Fitting an antibody to ribosomal protein bS16

A surface that mixes exposed hydrophobic side chains, charges of both signs and stretches of loop backbone poses an awkward chemical problem. A binder must cover the greasy parts while giving each polar group it buries a partner to replace the lost water. This site on small ribosomal subunit protein bS16, from Yersinia pseudotuberculosis serotype I, presented that problem to an antibody Fv. All structures and changes in binding described here were predicted, and none was measured.

Target sequence: MVTIRLARGGAKKRPFYQVVVTDSRNARDGRFIERVGFFNPIASGQAEALRLDLDRIEHWIGLGATVSDRVSVLIKDAKKAA

Starting antibody: VH: EVQLVQSGAEVKKPGSSVKVSCKASGGTFSLVLFSWVRQAPGQGLEWMGAIIPGLGEINYAQKFQGRVTITADESTSTAYMELSSLRSEDTAVYYCARMRIGRPYILYWGQGTLVTVSS VL: NFMLTQPHSVSESPGKTVTISCTRSSGNIGSNWVQWYQQRPGSAPTTVIYENNKRPSGVPDRFSGSIDSSSNSASLTISGLKTEDEADYYCQSFNDDTLELIFGGGTKLTVL

Computed backbone of the complex, before any changes:
């Protein structure tokens, strides 16, 4: 099953999330297929809070990828801003 | 429209704990910061801490570290703040506040909850 | 954490213009966006300026915000003062090192 989800990066007390395409059957070794954006939940000043490659995300959805609830919220937010 | 509705006023004895609720409606709950801010009578605003409910990311102001616990329940869209070992100087109005997604500033304020600590 | 220093009170007549300052004690004011909140007596705060100079929907354009890097300060300017503008005003910024919201001490605006 191919899934578009958030993967936590950043430091323990400084959260930062990548938006990644993964295969849930092989996810245990930390691999992902593609990075399609990021989410900084506490972006300050000029720092970019959200970046999504909507074309790549739609490509994977068209191939049958599922989208996590969290990423669905981010996609909706990004489309409002566009 | 985003609305934040807080639980009612409370009177507490020193040494006890209080838990204030903040029910959110309108807009997303899971990926925004929810802050708790208090205001003692005649005083300014004081930030206590924040949570991102869907990610479980929590940060407390250093002053309240060890006494405050902030939680959230996604199924009811409700954030909570619990303050323990209450003292008279904890008498204040406690506000919940909802931030913009990905940004550490407040757009929506709850109505406030008066907590009175008296012997 | 840095401090945000505001005057304790300001006053001005209806129809005039007032400016409330917010000075950052260390680091650069421009490192993070500054917000302004209005609190009328007995009420919860409301946001009147975000991201230095933007107004939420419903806030009149006589409210404006600015940043001055040379004095390391932000300012809230209210033109055409009305009696309903009488309130406490708080600036707020963010400490990116500690991830904390920092509020100014507040300014009581009297319209007389």
């Amino acid at each position: 099953m191919v899934t578009i989800r958030l993967a936590r990066g950043g430091a323990k007390k400084r959260p930062f999330y990548q938006v990644v395409v993964t295969d849930s059957r092989n996810a245990r070794d930390g691999r992902f297929i593609e990075r399609v954006g990021f989410f900084n939940p506490i972006a300050s000043g000029q720092a970019e809070a959200l970046r999504l490659d909507l074309d790549r995300i739609e490509h994977w959805i068209g191939l049958g990828a599922t989208v996590s609830d969290r990423v669905s919220v981010l996609i909706k937010d990004a489309k409002k801003a566009a | 429209e985003v609305q934040l509705v807080q639980s009612g006023a409370e009177v507490k004895k020193p040494g006890s704990s209080v838990k204030v609720s903040c029910k959110a409606s309108g807009g997303t709950f899971s990926l925004v910061l929810f802050s708790w801010v208090r205001q003692a009578p005649g005083q300014g605003l004081e930030w206590m801490g924040a949570i991102i409910p869907g990610l479980g990311e929590i940060n407390y102001a250093q002053k309240f570290q060890g006494r405050v616990t902030i939680t959230a329940d996604e199924s009811t869209s409700t954030a909570y703040m619990e303050l323990s070992s209450l003292r008279s100087e904890d008498t204040a109005v406690y506000y919940c506040a909802r931030m913009r997604i990905g940004r550490p500033y407040i757009l929506y304020w709850g109505q406030g909850t008066l907590v009175t600590v008296s012997s | 954490n840095f401090m945000l220093t505001q005057p304790h009170s300001v006053s001005e007549s209806p129809g005039k213009t007032v400016t409330i300052s917010c000075t950052r004690s260390s680091g650069n004011i421009g490192s993070n966006w500054v917000q302004w909140y209005q609190q009328r007596p007995g009420s919860a705060p409301t946001t009147v300026i975000y991201e230095n100079n933007k107004r939420p929907s419903g806030v009149p354009d006589r409210f404006s915000g600015s940043i001055d890097s040379s004095s390391n300060s932000a300012s809230l300017t209210i033109s055409g003062l009305k009696t309903e503008d009488e309130a406490d005003y708080y600036c707020q910024s963010f400490n990116d090192d500690t991830l904390e919201l920092i509020f100014g001490g507040g300014t009581k605006l009297t319209v007389l």

Residues are numbered sequentially along each chain, not by an antibody scheme. At the start, heavy-chain L31 lay against target F39, R70, V73 and L74, while heavy-chain E57 and E74 formed salt bridges with target R8 and R70, respectively. Heavy-chain G102 and R103 hydrogen-bonded to the backbone of the target loop spanning A43 to A47. The light chain met the same loop and target R14. Each new design was made from, and compared with, the best so far, called the working design.

The first design carried heavy-chain I101R, in CDR-H3, and ranked slightly higher. Isoleucine had rested against target D77 with nothing to offer its carboxylate. Arginine formed a salt bridge there and also lay against target F39, so its combination of a positive tip and a long hydrocarbon stem probably suited this mixed patch. The change was kept.

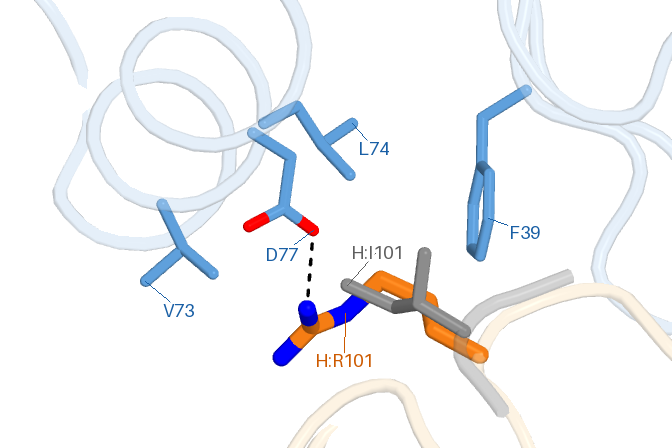
Heavy-chain I101R is shown by target F39, V73, L74 and D77, with the old side chain gray, the new one orange and target residues blue. Each close-up shows one of several predicted models, with close polar atoms joined by dashes; the discussion ignores those that don't recur across predictions.

Light-chain W33S, in the framework, left predicted binding about the same. Tryptophan had covered target G45 and Q46, whereas serine made no lasting contact. Neighboring light-chain N32 gained a hydrogen bond to the target G45 backbone as heavy-chain R103 lost one. The large ring appeared dispensable, but removing it brought no advantage, and the working design kept it.

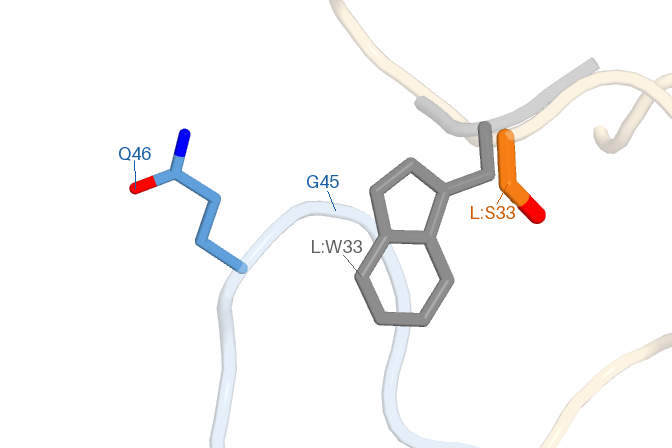
Light-chain W33S is shown with target G45 and Q46.

A design with light-chain L99I, in CDR-L3, ranked about level with the working design and was set aside. Leucine had leaned on target R14, while isoleucine, which branches closer to the backbone, only grazed target K13, R14 and I42. Close packing at this spot seemed to count for little.

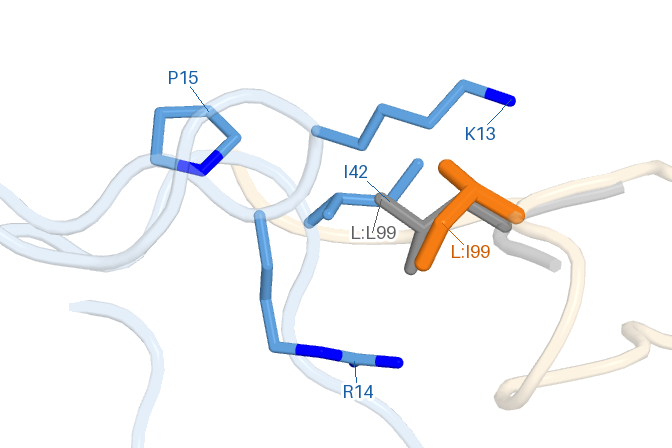
Light-chain L99I is shown among target K13, R14, P15 and I42.

With light-chain W33Y, the antibody was expected to bind about as well as before. Tyrosine preserved the contacts with target G45 and Q46 and added a hydrogen bond to Q46, but heavy-chain R103 lost its bond to the target A43 backbone. Gains and losses along the loop may have cancelled, and tryptophan stayed.

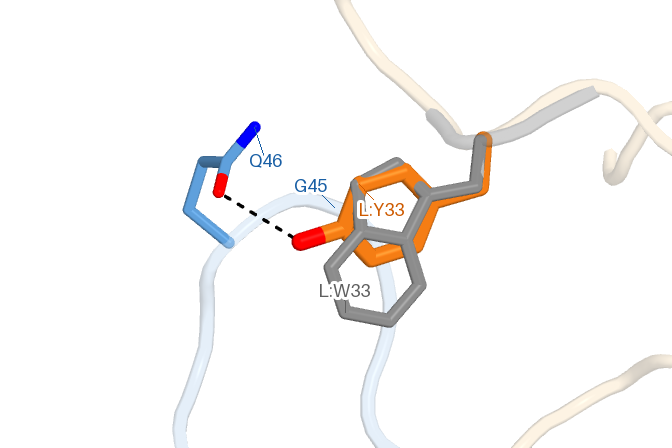
Light-chain W33Y is shown beside target G45 and Q46.

The design carrying light-chain D96N, in CDR-L3, was predicted to bind slightly more tightly. Aspartate had made a salt bridge and a backbone hydrogen bond with target R14, plus a hydrogen bond to target S44. Asparagine kept both hydrogen bonds, replaced the salt bridge with another, and settled against S44. A neutral amide costs less to withdraw from water than a carboxylate, which may have outweighed the lost charge pair. This became the working design.

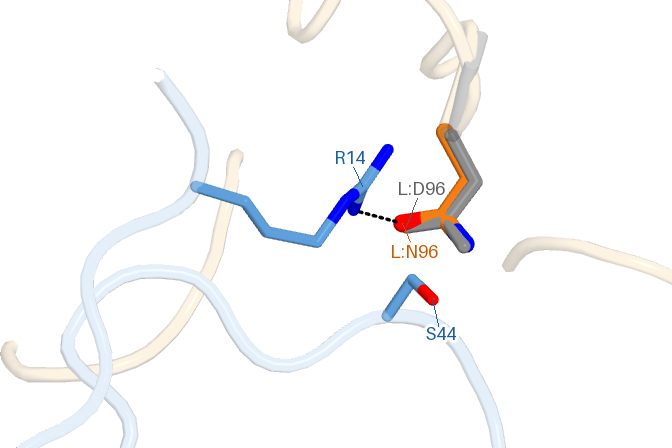
Light-chain D96N is shown with target R14 and S44.

Heavy-chain L55M, in CDR-H2, ranked slightly higher and was carried forward. Methionine touched target Y17 and R70, just as leucine had, so the differences lay nearby. Heavy-chain L31 reached target L6, heavy-chain L33 met target P41, and heavy-chain E74 regained a salt bridge to target R70, while some contacts with target V73 and I42 disappeared. The flexible, unbranched side chain may have let its neighbors seat a little better.

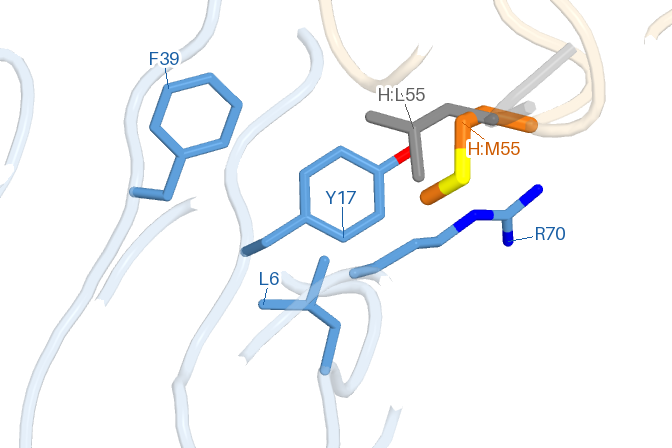
Heavy-chain L55M is shown with target L6, Y17, F39 and R70.

Light-chain W33Y was tried on this updated working design and made no appreciable difference to the ranking. Either ring lay against target G45. Light-chain N32 traded its hydrogen bond to target S44 for one to the G45 backbone, apparently an even exchange, and the change was not kept.

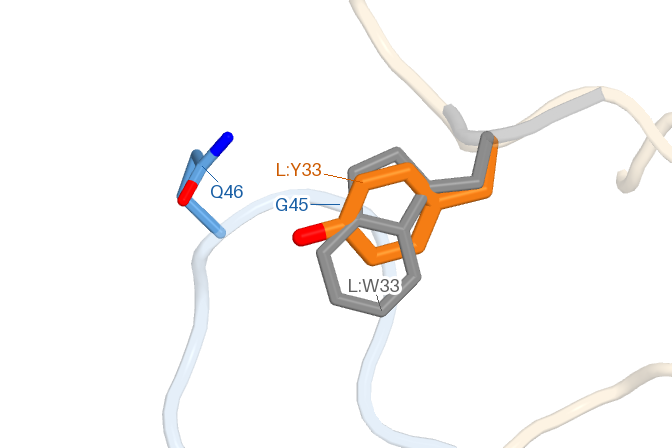
Target G45 and Q46 are drawn beside light-chain W33Y.

Light-chain N32D, in CDR-L1, left the expected binding strength essentially unchanged. Aspartate hydrogen-bonded to target S44 as asparagine had. The light chain gained contacts with target I42 and S44, while heavy-chain R101 lost packing against target V73 and D77. The added charge brought no evident net benefit in this setting, so asparagine remained.

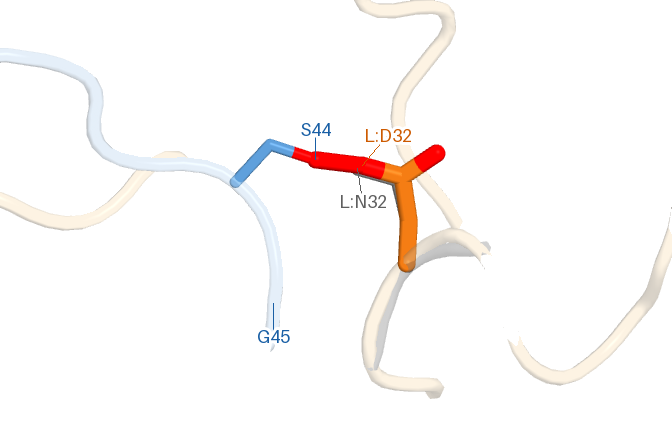
Light-chain N32D is shown with target S44 and G45.

The design with heavy-chain G102L, in CDR-H3, ranked far lower and was discarded. Glycine had made a backbone-to-backbone hydrogen bond with target A43. With leucine, the complex could not be modelled reliably, so there were no new contacts to interpret. Glycine permits close approach and unusual backbone angles, and a bulky side chain plausibly interfered with one or both.

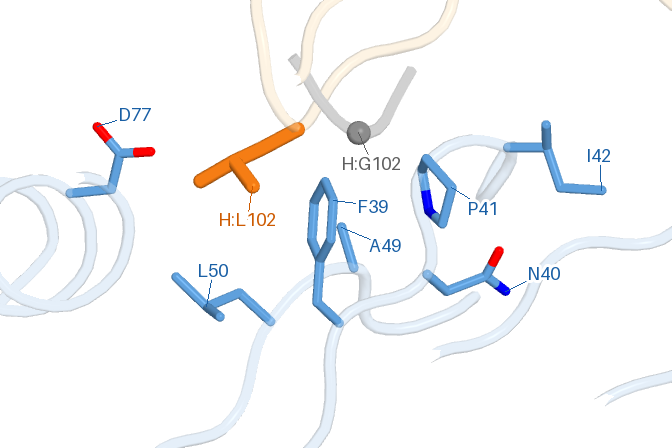
Heavy-chain G102L is shown with target residues including F39, N40, P41 and I42.

Light-chain W33F gave a design predicted to bind much like the working design, and it was not adopted. Phenylalanine covered target G45 as tryptophan had, suggesting that neither the size of the indole nor its nitrogen was needed there.

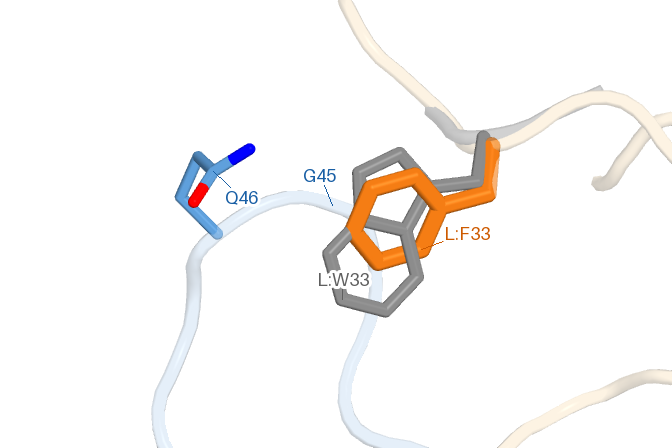
Light-chain W33F is shown next to target G45 and Q46.

After heavy-chain S30Y, in CDR-H1, the ranking hardly moved. Serine had only brushed target R70 and V73, whereas tyrosine lay against both and against target D69, to which it also hydrogen-bonded. Heavy-chain R101 lost packing on target D77, but the contacts did not clearly explain why the added surface earned nothing. Serine was retained.

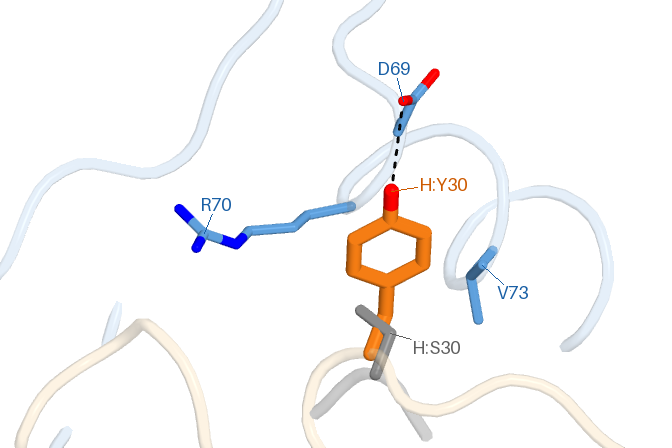
Heavy-chain S30Y is shown with target D69, R70 and V73.

One position along, heavy-chain L31Y was expected to give a far weaker binder. Leucine had nestled among target L6, F39, R70 and L74. Tyrosine gained a hydrogen bond to R70 but lost L74, and heavy-chain G54 and M55 lost their respective hydrogen bond and packing with R70. The longer, polar-tipped ring probably fitted this largely hydrophobic patch poorly and disturbed CDR-H2. Leucine stayed.

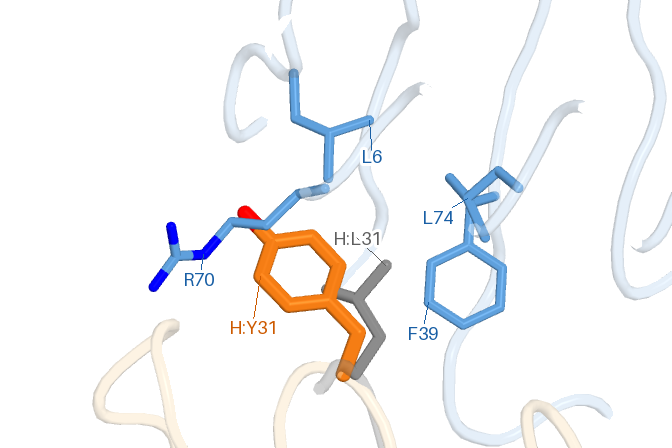
Heavy-chain L31Y is shown among target L6, F39, R70 and L74.

The next design combined heavy-chain I52L in CDR-H2, heavy-chain M99Q in CDR-H3 and light-chain N32D, and it was predicted to bind more tightly. Leucine kept isoleucine's contact with target P41, and aspartate kept the hydrogen bond to target S44. Glutamine just reached target I42, where methionine had made no steady contact. Heavy-chain P104 and light-chain F94 also closed onto I42, although some packing on target P41, A43 and V73 was lost. The loop may have been better seated overall, but this design alone could not assign credit to any one change. All three entered the working design.

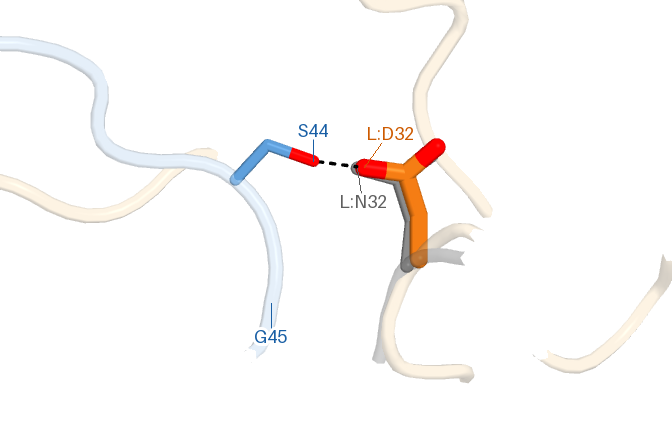
Light-chain N32D, one of the combined changes, is shown with target S44 and G45.

Reversing one of them, with light-chain D32N, gave a design that ranked lower. The hydrogen bond to target S44 disappeared, leaving asparagine only loosely near S44 and G45. Aspartate therefore seemed to contribute here, and it was kept. Because it had made no difference earlier, its value probably depended on one or both accompanying heavy-chain changes.

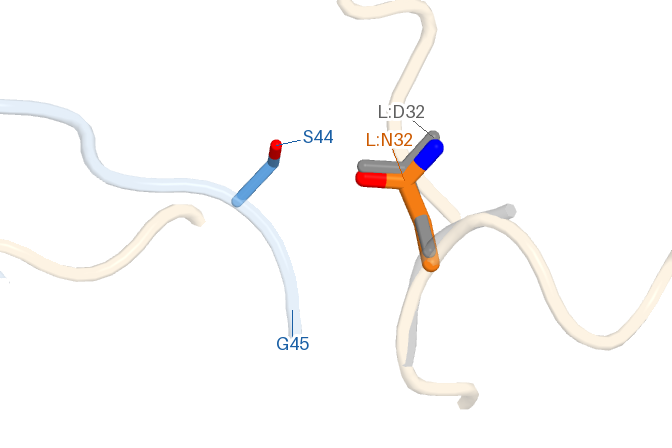
Light-chain D32N is shown beside target S44 and G45.

Light-chain W33Y, now next to that aspartate, ranked about the same as the working design. Tyrosine touched target G45 but gave up tryptophan's contact with Q46. As with every other replacement here, the exact coverage of the loop seemed to matter little, and tryptophan remained.

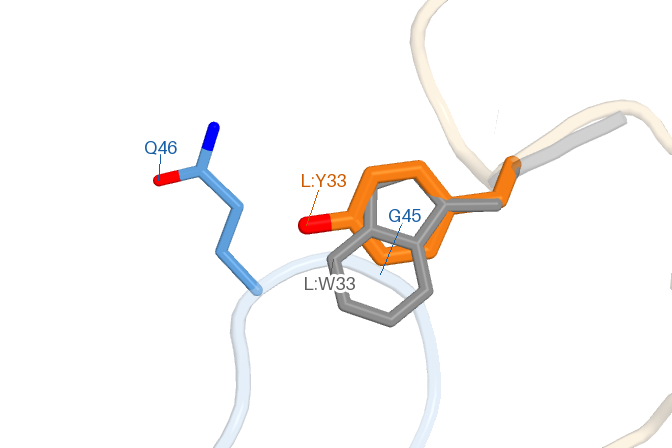
Light-chain W33Y is drawn with target G45 and Q46.

With heavy-chain R101I, which restored the starting residue, the antibody was predicted to bind more weakly. Isoleucine still touched target F39 but lost both the salt bridge and the packing with target D77. This supported the inference that arginine's advantage came from engaging D77, and arginine was retained.

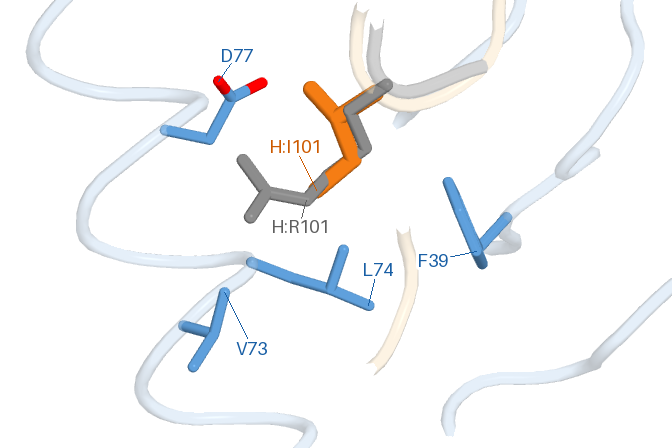
Heavy-chain R101I is shown with target F39, V73, L74 and D77.

The best design overall was the one produced by the three combined changes. It carried heavy-chain I52L, L55M, M99Q and I101R with light-chain N32D and D96N. It ranked far higher than the starting antibody, and its interface was modelled with confidence.

Final antibody: VH: EVQLVQSGAEVKKPGSSVKVSCKASGGTFSLVLFSWVRQAPGQGLEWMGAILPGMGEINYAQKFQGRVTITADESTSTAYMELSSLRSEDTAVYYCARQRRGRPYILYWGQGTLVTVSS VL: NFMLTQPHSVSESPGKTVTISCTRSSGNIGSDWVQWYQQRPGSAPTTVIYENNKRPSGVPDRFSGSIDSSSNSASLTISGLKTEDEADYYCQSFNNDTLELIFGGGTKLTVL

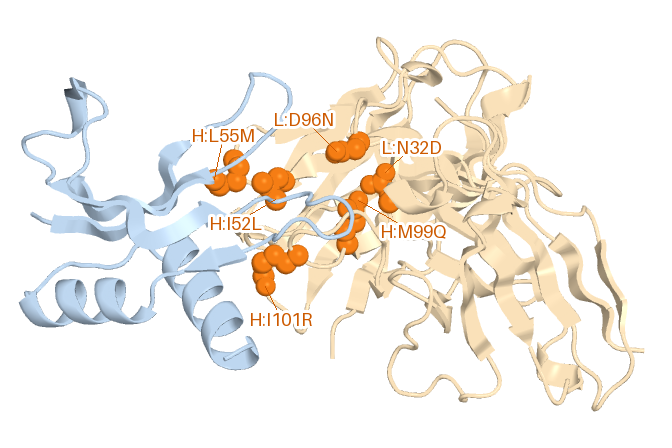
The whole final complex is shown with the target pale blue, the antibody pale orange and the side chains that differ from the start as orange spheres.

For this target, the predictions favored a moderately sized aliphatic residue, heavy-chain L31, against target L6, F39 and L74, and a long positive one, heavy-chain R101, at target D77. They favored glycine at heavy-chain 102, where the antibody backbone met target A43. On the light chain, they preferred D32 at target S44 when heavy-chain L52 and Q99 were present, and slightly preferred neutral N96 at target R14. Flexible heavy-chain M55 had a small edge beside target Y17 and R70. The salt bridges from heavy-chain E57 and E74 to target R8 and R70, and the bonds from heavy-chain R103 to the target loop backbone, were also part of the final interface, although those positions were never varied.

The predictions argued most strongly against added bulk, in the form of tyrosine at heavy-chain 31 or leucine at heavy-chain 102. The replacements tried at heavy-chain 30 and light-chain 33 and 99 were tolerated without benefit, even when they added contacts. What the predictions favored was a close fit on the hydrophobic patch, suitable polar partners around it, and room for the two backbones to meet.